The target is bS20, a bacterial protein of the small ribosomal subunit. Its binding site is a mostly helical surface rich in lysine and arginine, and the binder is a 67-residue miniprotein with three helices.

Target sequence: MARKNLSALKRVRQSEKRRLRNQAWKSRIKTFTKKVEAAIQANNPDEAQQMLKEAIRVICKASSKGVIHKNTASRKISRLTRKVNEAFKSEAA

Starting binder: SPEEEEQDREMINALLEAVRGMFPEADRKDVEEAFKIMKKEKDWEIGAELFIEAIERIAEEKRAAAQ

Predicted starting complex, target first:
Amino acid sequence: MARKNLSALKRVRQSEKRRLRNQAWKSRIKTFTKKVEAAIQANNPDEAQQMLKEAIRVICKASSKGVIHKNTASRKISRLTRKVNEAFKSEAA
Amino acid sequence: SPEEEEQDREMINALLEAVRGMFPEADRKDVEEAFKIMKKEKDWEIGAELFIEAIERIAEEKRAAAQ
Repeated sequence: MARKNLSALKRVRQSEKRRLRNQAWKSRIKTFTKKVEAAIQANNPDEAQQMLKEAIRVICKASSKGVIHKNTASRKISRLTRKVNEAFKSEAA
Repeated sequence: SPEEEEQDREMINALLEAVRGMFPEADRKDVEEAFKIMKKEKDWEIGAELFIEAIERIAEEKRAAAQ
């Protein structure tokens, strides 16, 4: 109870504020996902791994803020990782 | 709780998949230990940074020891 005050009086404004924040975070996740995909299209495995690290940080941030569920976060990380691995496994082999 | 344990396992599996691509020297035990650091941080933004740093250090130490 003693953390940031959440009262019924402010509940409607908090709900709308939370909705806009969540939408912004989901958009940020999509932006970093596109950066990983762009590095794949550029055939740059080092950049793709760097962008994957950043995507993981953003996805974990969104999860810790309650924007996405932990199960959703793990699935997004796994799917993006597989895109990177699939794109470069034939070059590594 | 059983739900939390399953969620942690799924996150560890996803992180392991990513780590093996970036730091092939790190294994599942390394990821599990680094995940404990991440989980202890209430703000996973900081926790995710500590996770990556821990894995990088473990991988470097394993590369050096493999001489």

Nothing here is measured in a lab: every structure and every effect on binding comes from computation. Each mutant is built on the best design so far, called the current lead, and compared with it.

Problem: Is A14V+A18E worth making in the binder?

Solution: Probably not; binding is predicted to fall. In binder helix 1, Ala14 rests against target Ser74, Ile77 and Ser78, and Ala18 against Thr81. The mutant cannot be reliably placed on the target. Larger side chains may crowd this close approach, though either mutation could be responsible.

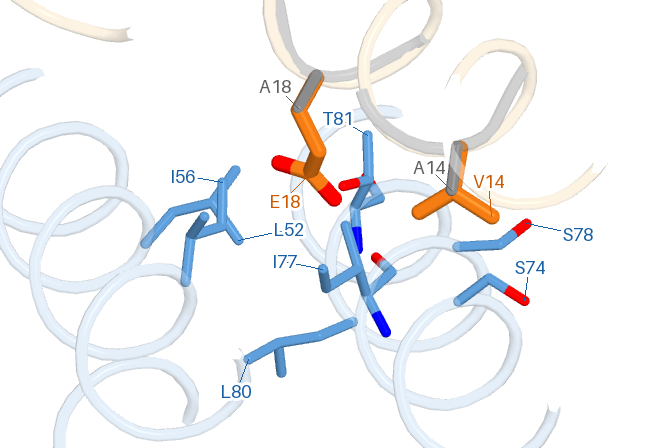
A14V+A18E overlaid on the earlier pose near target Ser74, Ile77 and Thr81, with old side chains gray, new ones orange and target residues blue. Each close-up shows one of several predicted models, with close polar atoms joined by dashes; the text goes by what most predictions agree on, which may be fewer bonds.

Problem: How does the E17P+A18R mutant compare with the current lead?

Solution: It is predicted to bind more weakly. Binder Glu17 hydrogen-bonds to target Ser78 and lies against Thr81 and Arg82, but the mutant has no dependable binding position. Proline may distort helix 1, and arginine may not fit where binder Ala18 meets target Thr81.

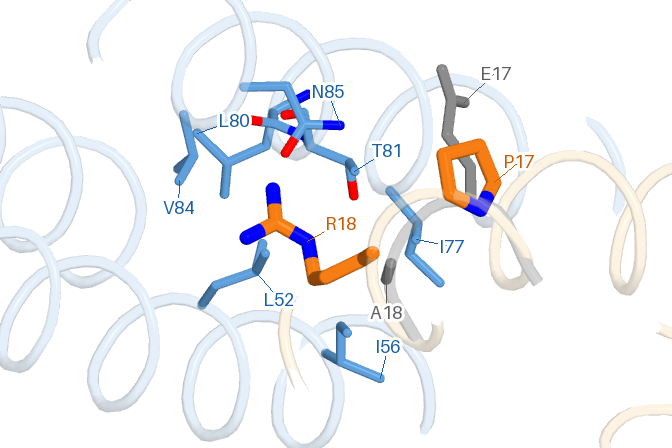
E17P+A18R overlaid on the earlier pose, near target Ile77, Thr81 and Asn85.

Problem: A colleague thinks E17N weakens binding. Is that so?

Solution: Yes, according to the prediction. Asparagine is shorter than glutamate and uncharged, and with it the binder finds no convincing placement. The starting design may depend on its Glu17 contacts with target Ser78, Thr81 and Arg82, but there are no new contacts to confirm this.

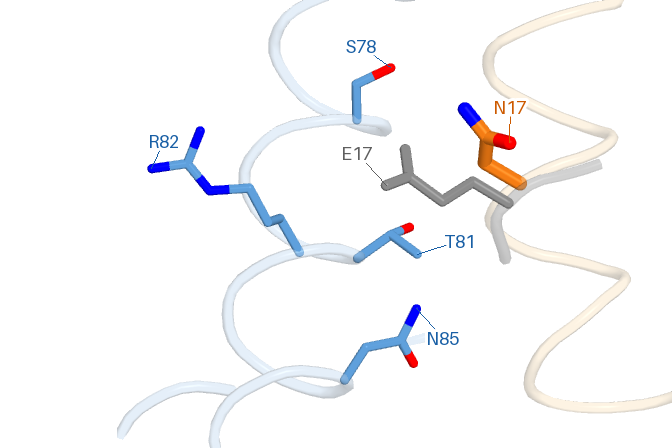
E17N beside target Ser78, Thr81 and Arg82.

Problem: Is the binder improved by E17R+E45I?

Solution: It appears not; predicted binding worsens. The mutations replace binder Glu17 and also Glu45, which forms a salt bridge from helix 3 to target Lys61. No reliable complex emerges. Trading two acids for a base and a hydrophobe plausibly suits this positive surface poorly.

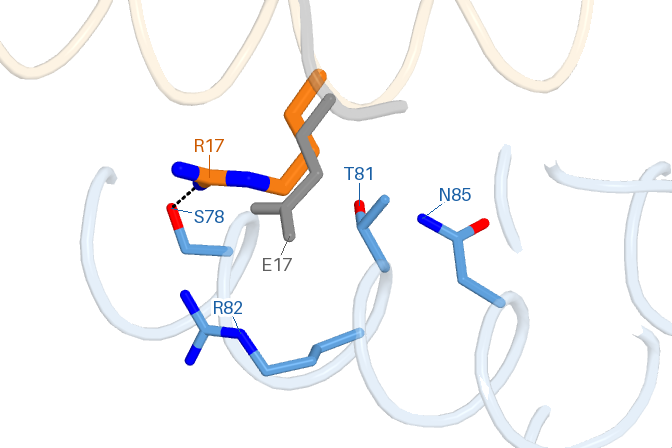
E17R beside target Ser78, Thr81 and Arg82.

Problem: Is the binder worse after L15A+E45V?

Solution: Yes, it is expected to bind worse. Binder Leu15 only grazes target Ile56, though it may support the binder's own fold, and valine cannot keep the Glu45 salt bridge to target Lys61. The mutant's placement is uncertain, and the two effects cannot be separated.

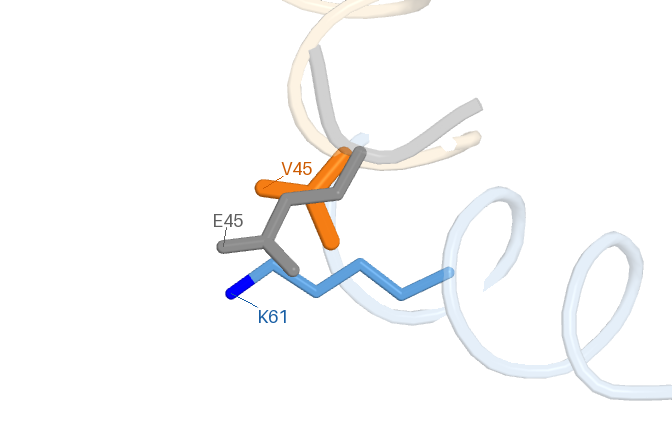
E45V overlaid on the earlier pose, beside target Lys61.

Problem: Would E10R+E49D be worthwhile?

Solution: Probably, yes. A large gain in binding is predicted, and this mutant becomes the current lead. Binder Glu10 hardly reaches target Asn71 and Ser74, whereas Arg10 hydrogen-bonds to Asn71. Binder Glu49 simply lies against target Arg57, whereas the shorter Asp49 forms salt bridges with Arg57 and Lys61.

Nearby, binder Trp44 shifts from target Cys60 and Lys70 to Trp25, Lys61 and Lys65, and binder Glu45 loses its packing against Lys61. The new polar pairings probably help, but neither mutation can be credited alone.

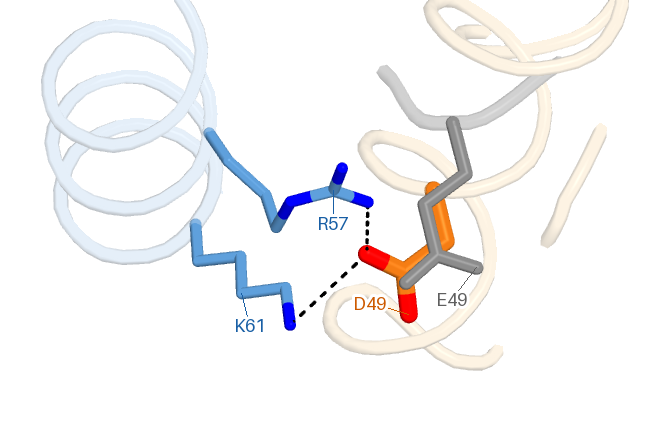
E49D beside target Arg57 and Lys61.

Problem: How does the A14R mutant bind relative to the current lead?

Solution: Far more weakly, the prediction says. The methyl group of binder Ala14 tucks against target Ser74 and Ile77, and with arginine there the complex is no longer well defined. The likely reason is too little room for a long, charged side chain.

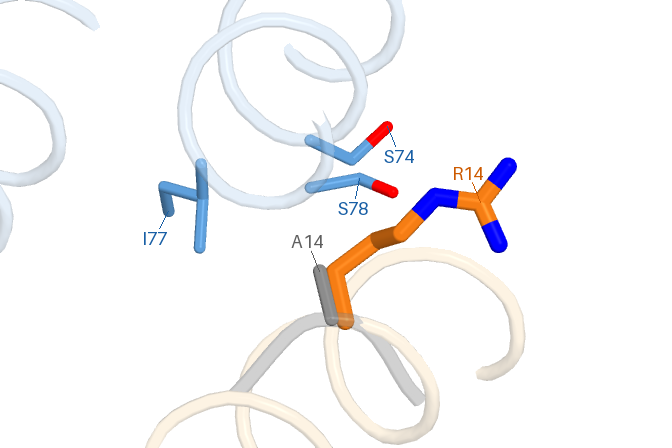
A14R beside target Ser74, Ile77 and Ser78.

Problem: Is it true, as a colleague suspects, that E17S+F23Y binds more poorly than the current lead?

Solution: No, it is predicted to bind more strongly, and both mutations are kept. Binder Ser17 gives up the glutamate's salt bridge to target Arg82 and only brushes Thr81 and Asn85. In a binder loop, Phe23 scarcely meets target Lys53, while Tyr23, with its added hydroxyl, hydrogen-bonds to it. That bond may outweigh the lost bridge, although neither mutation is tested alone.

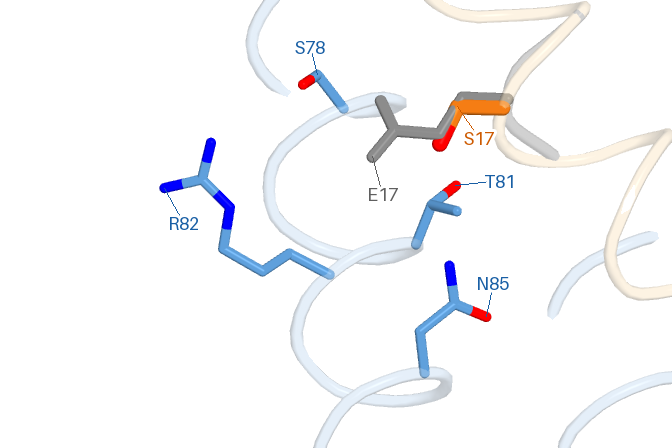
E17S beside target Thr81, Arg82 and Asn85.

Problem: Does G21S+M22A improve the binder?

Solution: It appears not; predicted binding drops sharply. Binder Gly21 makes a backbone hydrogen bond to target Gln49, and Ser21 bonds to both Gln49 and Asn85. However, binder Met22 nestles against target Leu52 and Lys53, while Ala22 only skims Gln49. The bond from binder Tyr23 to Lys53 also disappears. The added polar contact seemingly cannot repay these losses.

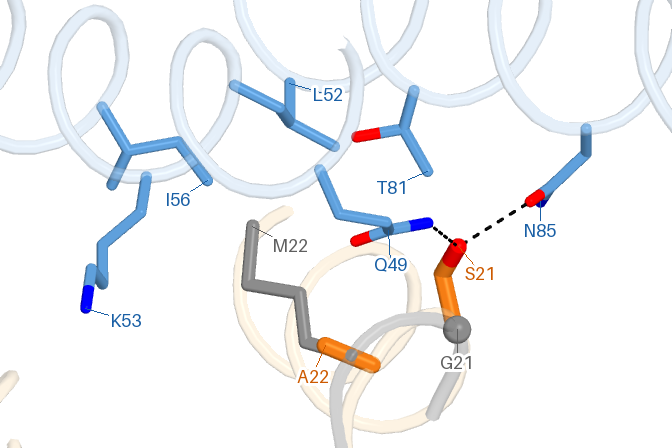
G21S+M22A near target Gln49, Leu52, Lys53 and Asn85.

Problem: Does E56R leave the binder worse than the current lead?

Solution: Yes, computed binding is weaker. Binder Glu56, in helix 3, forms a salt bridge with target Lys53, whereas Arg56 finds no lasting partner. The backbone bond from binder Gly21 to target Gln49 goes too. The charge reversal probably turns attraction to the lysine into repulsion.

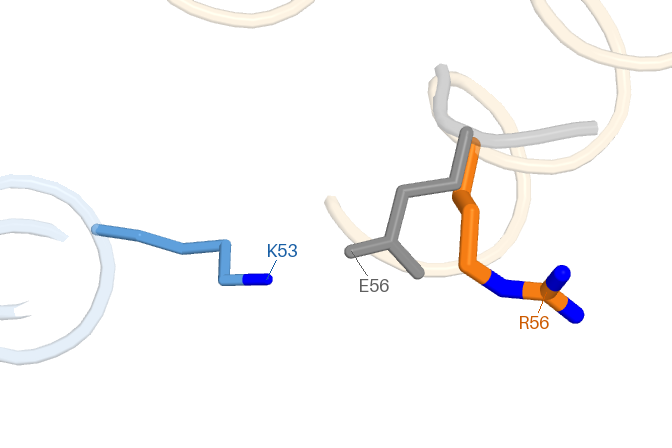
E56R beside target Lys53.

Problem: Is there anything to gain from R10E+A18Q?

Solution: Probably not; a large fall in binding is predicted. In the current lead, Arg10 hydrogen-bonds to target Asn71 and Ala18 sits against target Thr81. The mutant has no trustworthy placement. Losing the arginine's bond, crowding Thr81 with glutamine, or both could account for this.

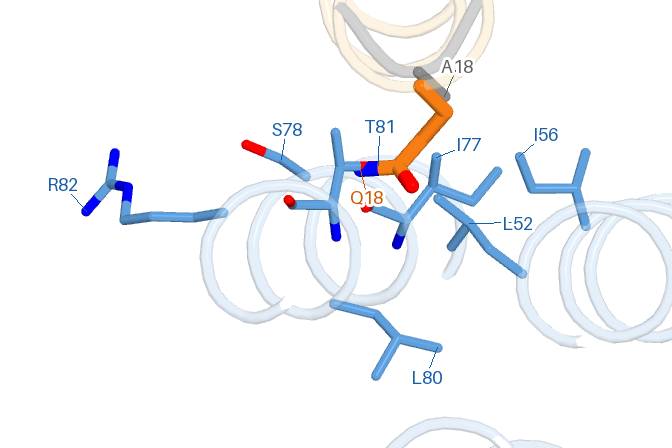
A18Q overlaid on the earlier pose, near target Ile77, Leu80 and Thr81.

Problem: How does binding of the S17F mutant compare with that of the current lead?

Solution: It is predicted to be about the same, so Ser17 stays. Where the serine makes only glancing contact, phenylalanine lies across target Ser78, Thr81 and Arg82, and binder Asp8 gains a salt bridge to target Lys70. Meanwhile, binder Met11 loses its packing against target Ile77, and binder Gly21 its bond to target Gln49. The gains and losses may cancel.

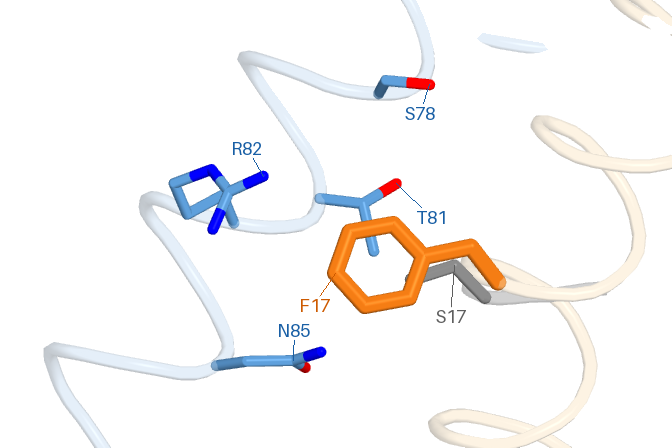
S17F beside target Ser78, Thr81 and Arg82.

Problem: A colleague expects poorer binding from M38I+A48W. Does the prediction agree?

Solution: Yes, modelled binding is weaker. In binder helix 2, Met38 lightly touches target Cys60, and Ile38 has no steady contact. In helix 3, Ala48 fits against target Arg57 and Lys61, while Trp48 presses on Lys53, Ile56 and Arg57 and hydrogen-bonds to the Lys53 backbone.

Elsewhere, binder Gln7 loses its packing with target Lys70, Arg10 its bond to target Asn71, and Asp49 its bridge to target Lys61. The bulky ring may shift the whole binder, though its effect is not isolated.

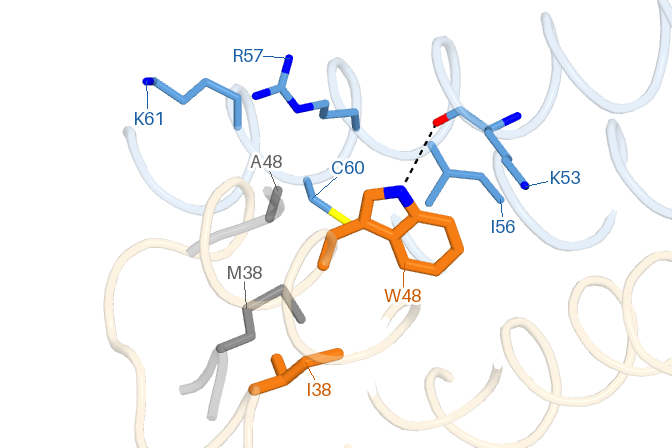
M38I+A48W near target Lys53, Ile56, Arg57 and Cys60.

Problem: Is E45D+D49E an improvement?

Solution: It appears not; predicted binding is much worse. Binder residue 45 stays marginal, grazing target Lys61 as glutamate and Lys61 and Lys65 as aspartate. Binder Glu49 keeps the salt bridge to target Arg57 but lacks the one Asp49 makes to Lys61. Charge is unchanged, so side-chain length probably matters, although the contacts do not fully explain so large a drop.

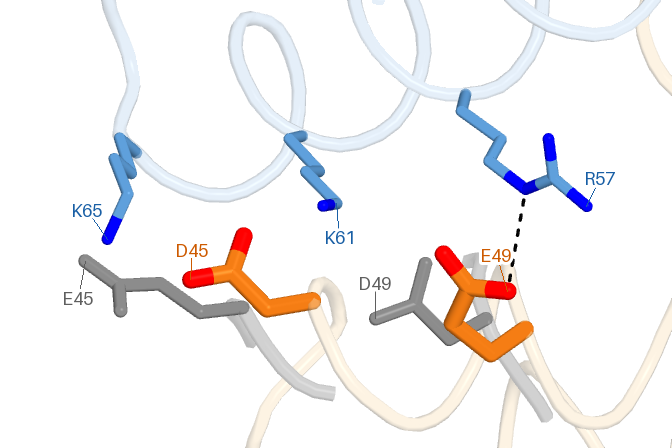
E45D+D49E beside target Arg57, Lys61 and Lys65.

Problem: Is the A18L+E45W mutant a worse binder than the current lead?

Solution: Yes, it is predicted to be far worse. Binder Ala18 sits against target Thr81, Glu45 makes only faint contact with target Lys61, and enlarging both leaves no credible complex. Crowding at position 18 would fit all its replacements, but each comes with a second mutation.

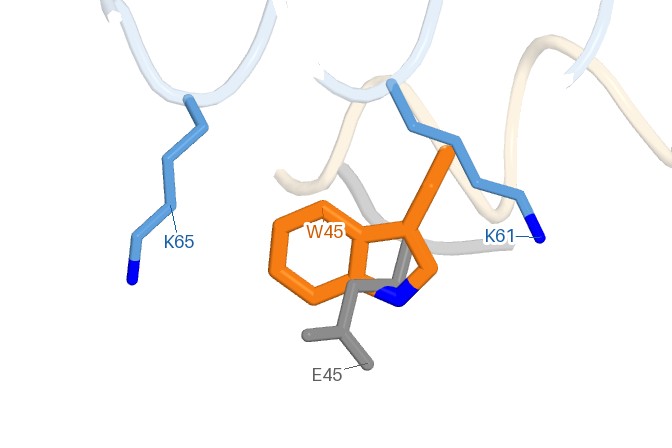
E45W overlaid on the earlier pose, beside target Lys61 and Lys65.

Problem: Is E45G worth making?

Solution: Probably, yes. A gain in binding is predicted, and the mutation is kept. Binder Glu45 only grazes target Lys61, and Gly45 is similarly light against Arg57, Cys60 and Lys61.

The main changes lie elsewhere. Binder Met11 gains a backbone hydrogen bond to target Ser74, Met22 moves from target Leu52 to Gln49, and Tyr23 settles against target Lys53. Binder Ala48 loses its packing with target Lys61, and Asp49 its salt bridge to that lysine. Removing the side chain may let the binder seat itself better overall.

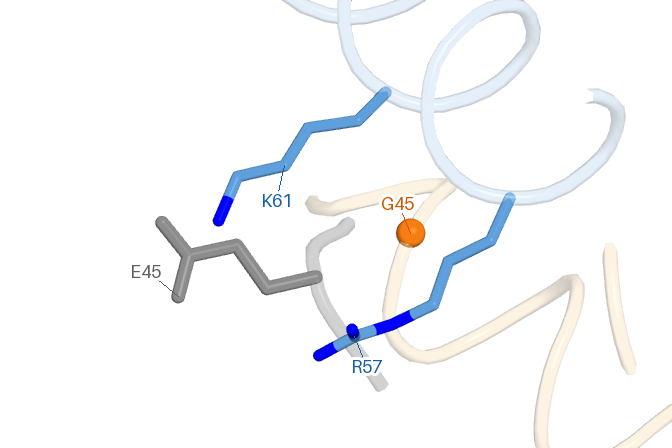
E45G beside target Arg57 and Lys61, with the old binder overlaid on the new pose.

This last mutant is the best design overall. It carries E10R+E17S+F23Y+E45G+E49D, has a confidently modelled interface, and is predicted to bind far better than the start.

Final binder: SPEEEEQDRRMINALLSAVRGMYPEADRKDVEEAFKIMKKEKDWGIGADLFIEAIERIAEEKRAAAQ

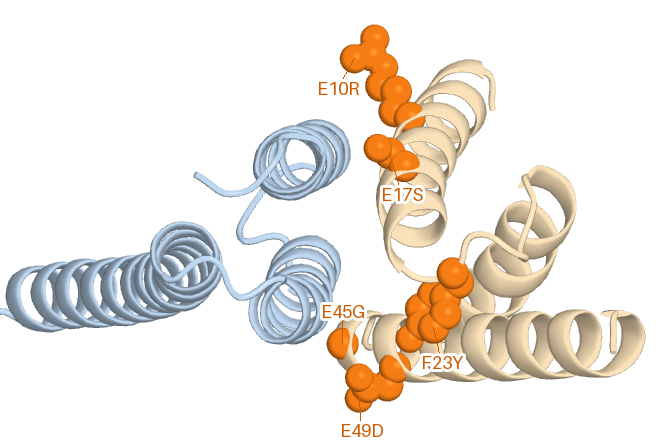
The final complex, with the target pale blue, the binder pale orange and side chains that differ from the start as orange spheres.

Along binder helix 1, the predictions favor a close fit: hydrophobic Met11 against target Ala73, Ser74 and Ile77, and small Ala14 and Ala18 against the stretch from Ser74 to Thr81. At one end, polar Gln7 and Arg10 meet target His69, Lys70 and Asn71. At the other, the Gly21 backbone bonds to target Gln49, while the long Met22 and hydrogen-bonding Tyr23 engage target Lys53. With Arg10, Tyr23 and Asp49 in place, binder position 17 accepts serine or phenylalanine about equally.

In and around helix 3, they favor well-placed acids, with binder Asp43, Asp49 and Glu56 paired with target Lys61, Arg57 and Lys53, respectively. Binder Met38, Trp44 and Ala48 supply nonpolar packing around target Cys60, and Ile52 against target Lys53. An acid is not best everywhere, since glycine is preferred at binder position 45.

The predictions argue most directly against arginine at binder positions 14 and 56. Paired mutations also caution against bulk at 18 or 48, trimming Met22, lengthening Asp49 and putting proline in helix 1. Extra contacts at one residue bring no predicted benefit in the mutants where they come at the expense of the rest of the interface.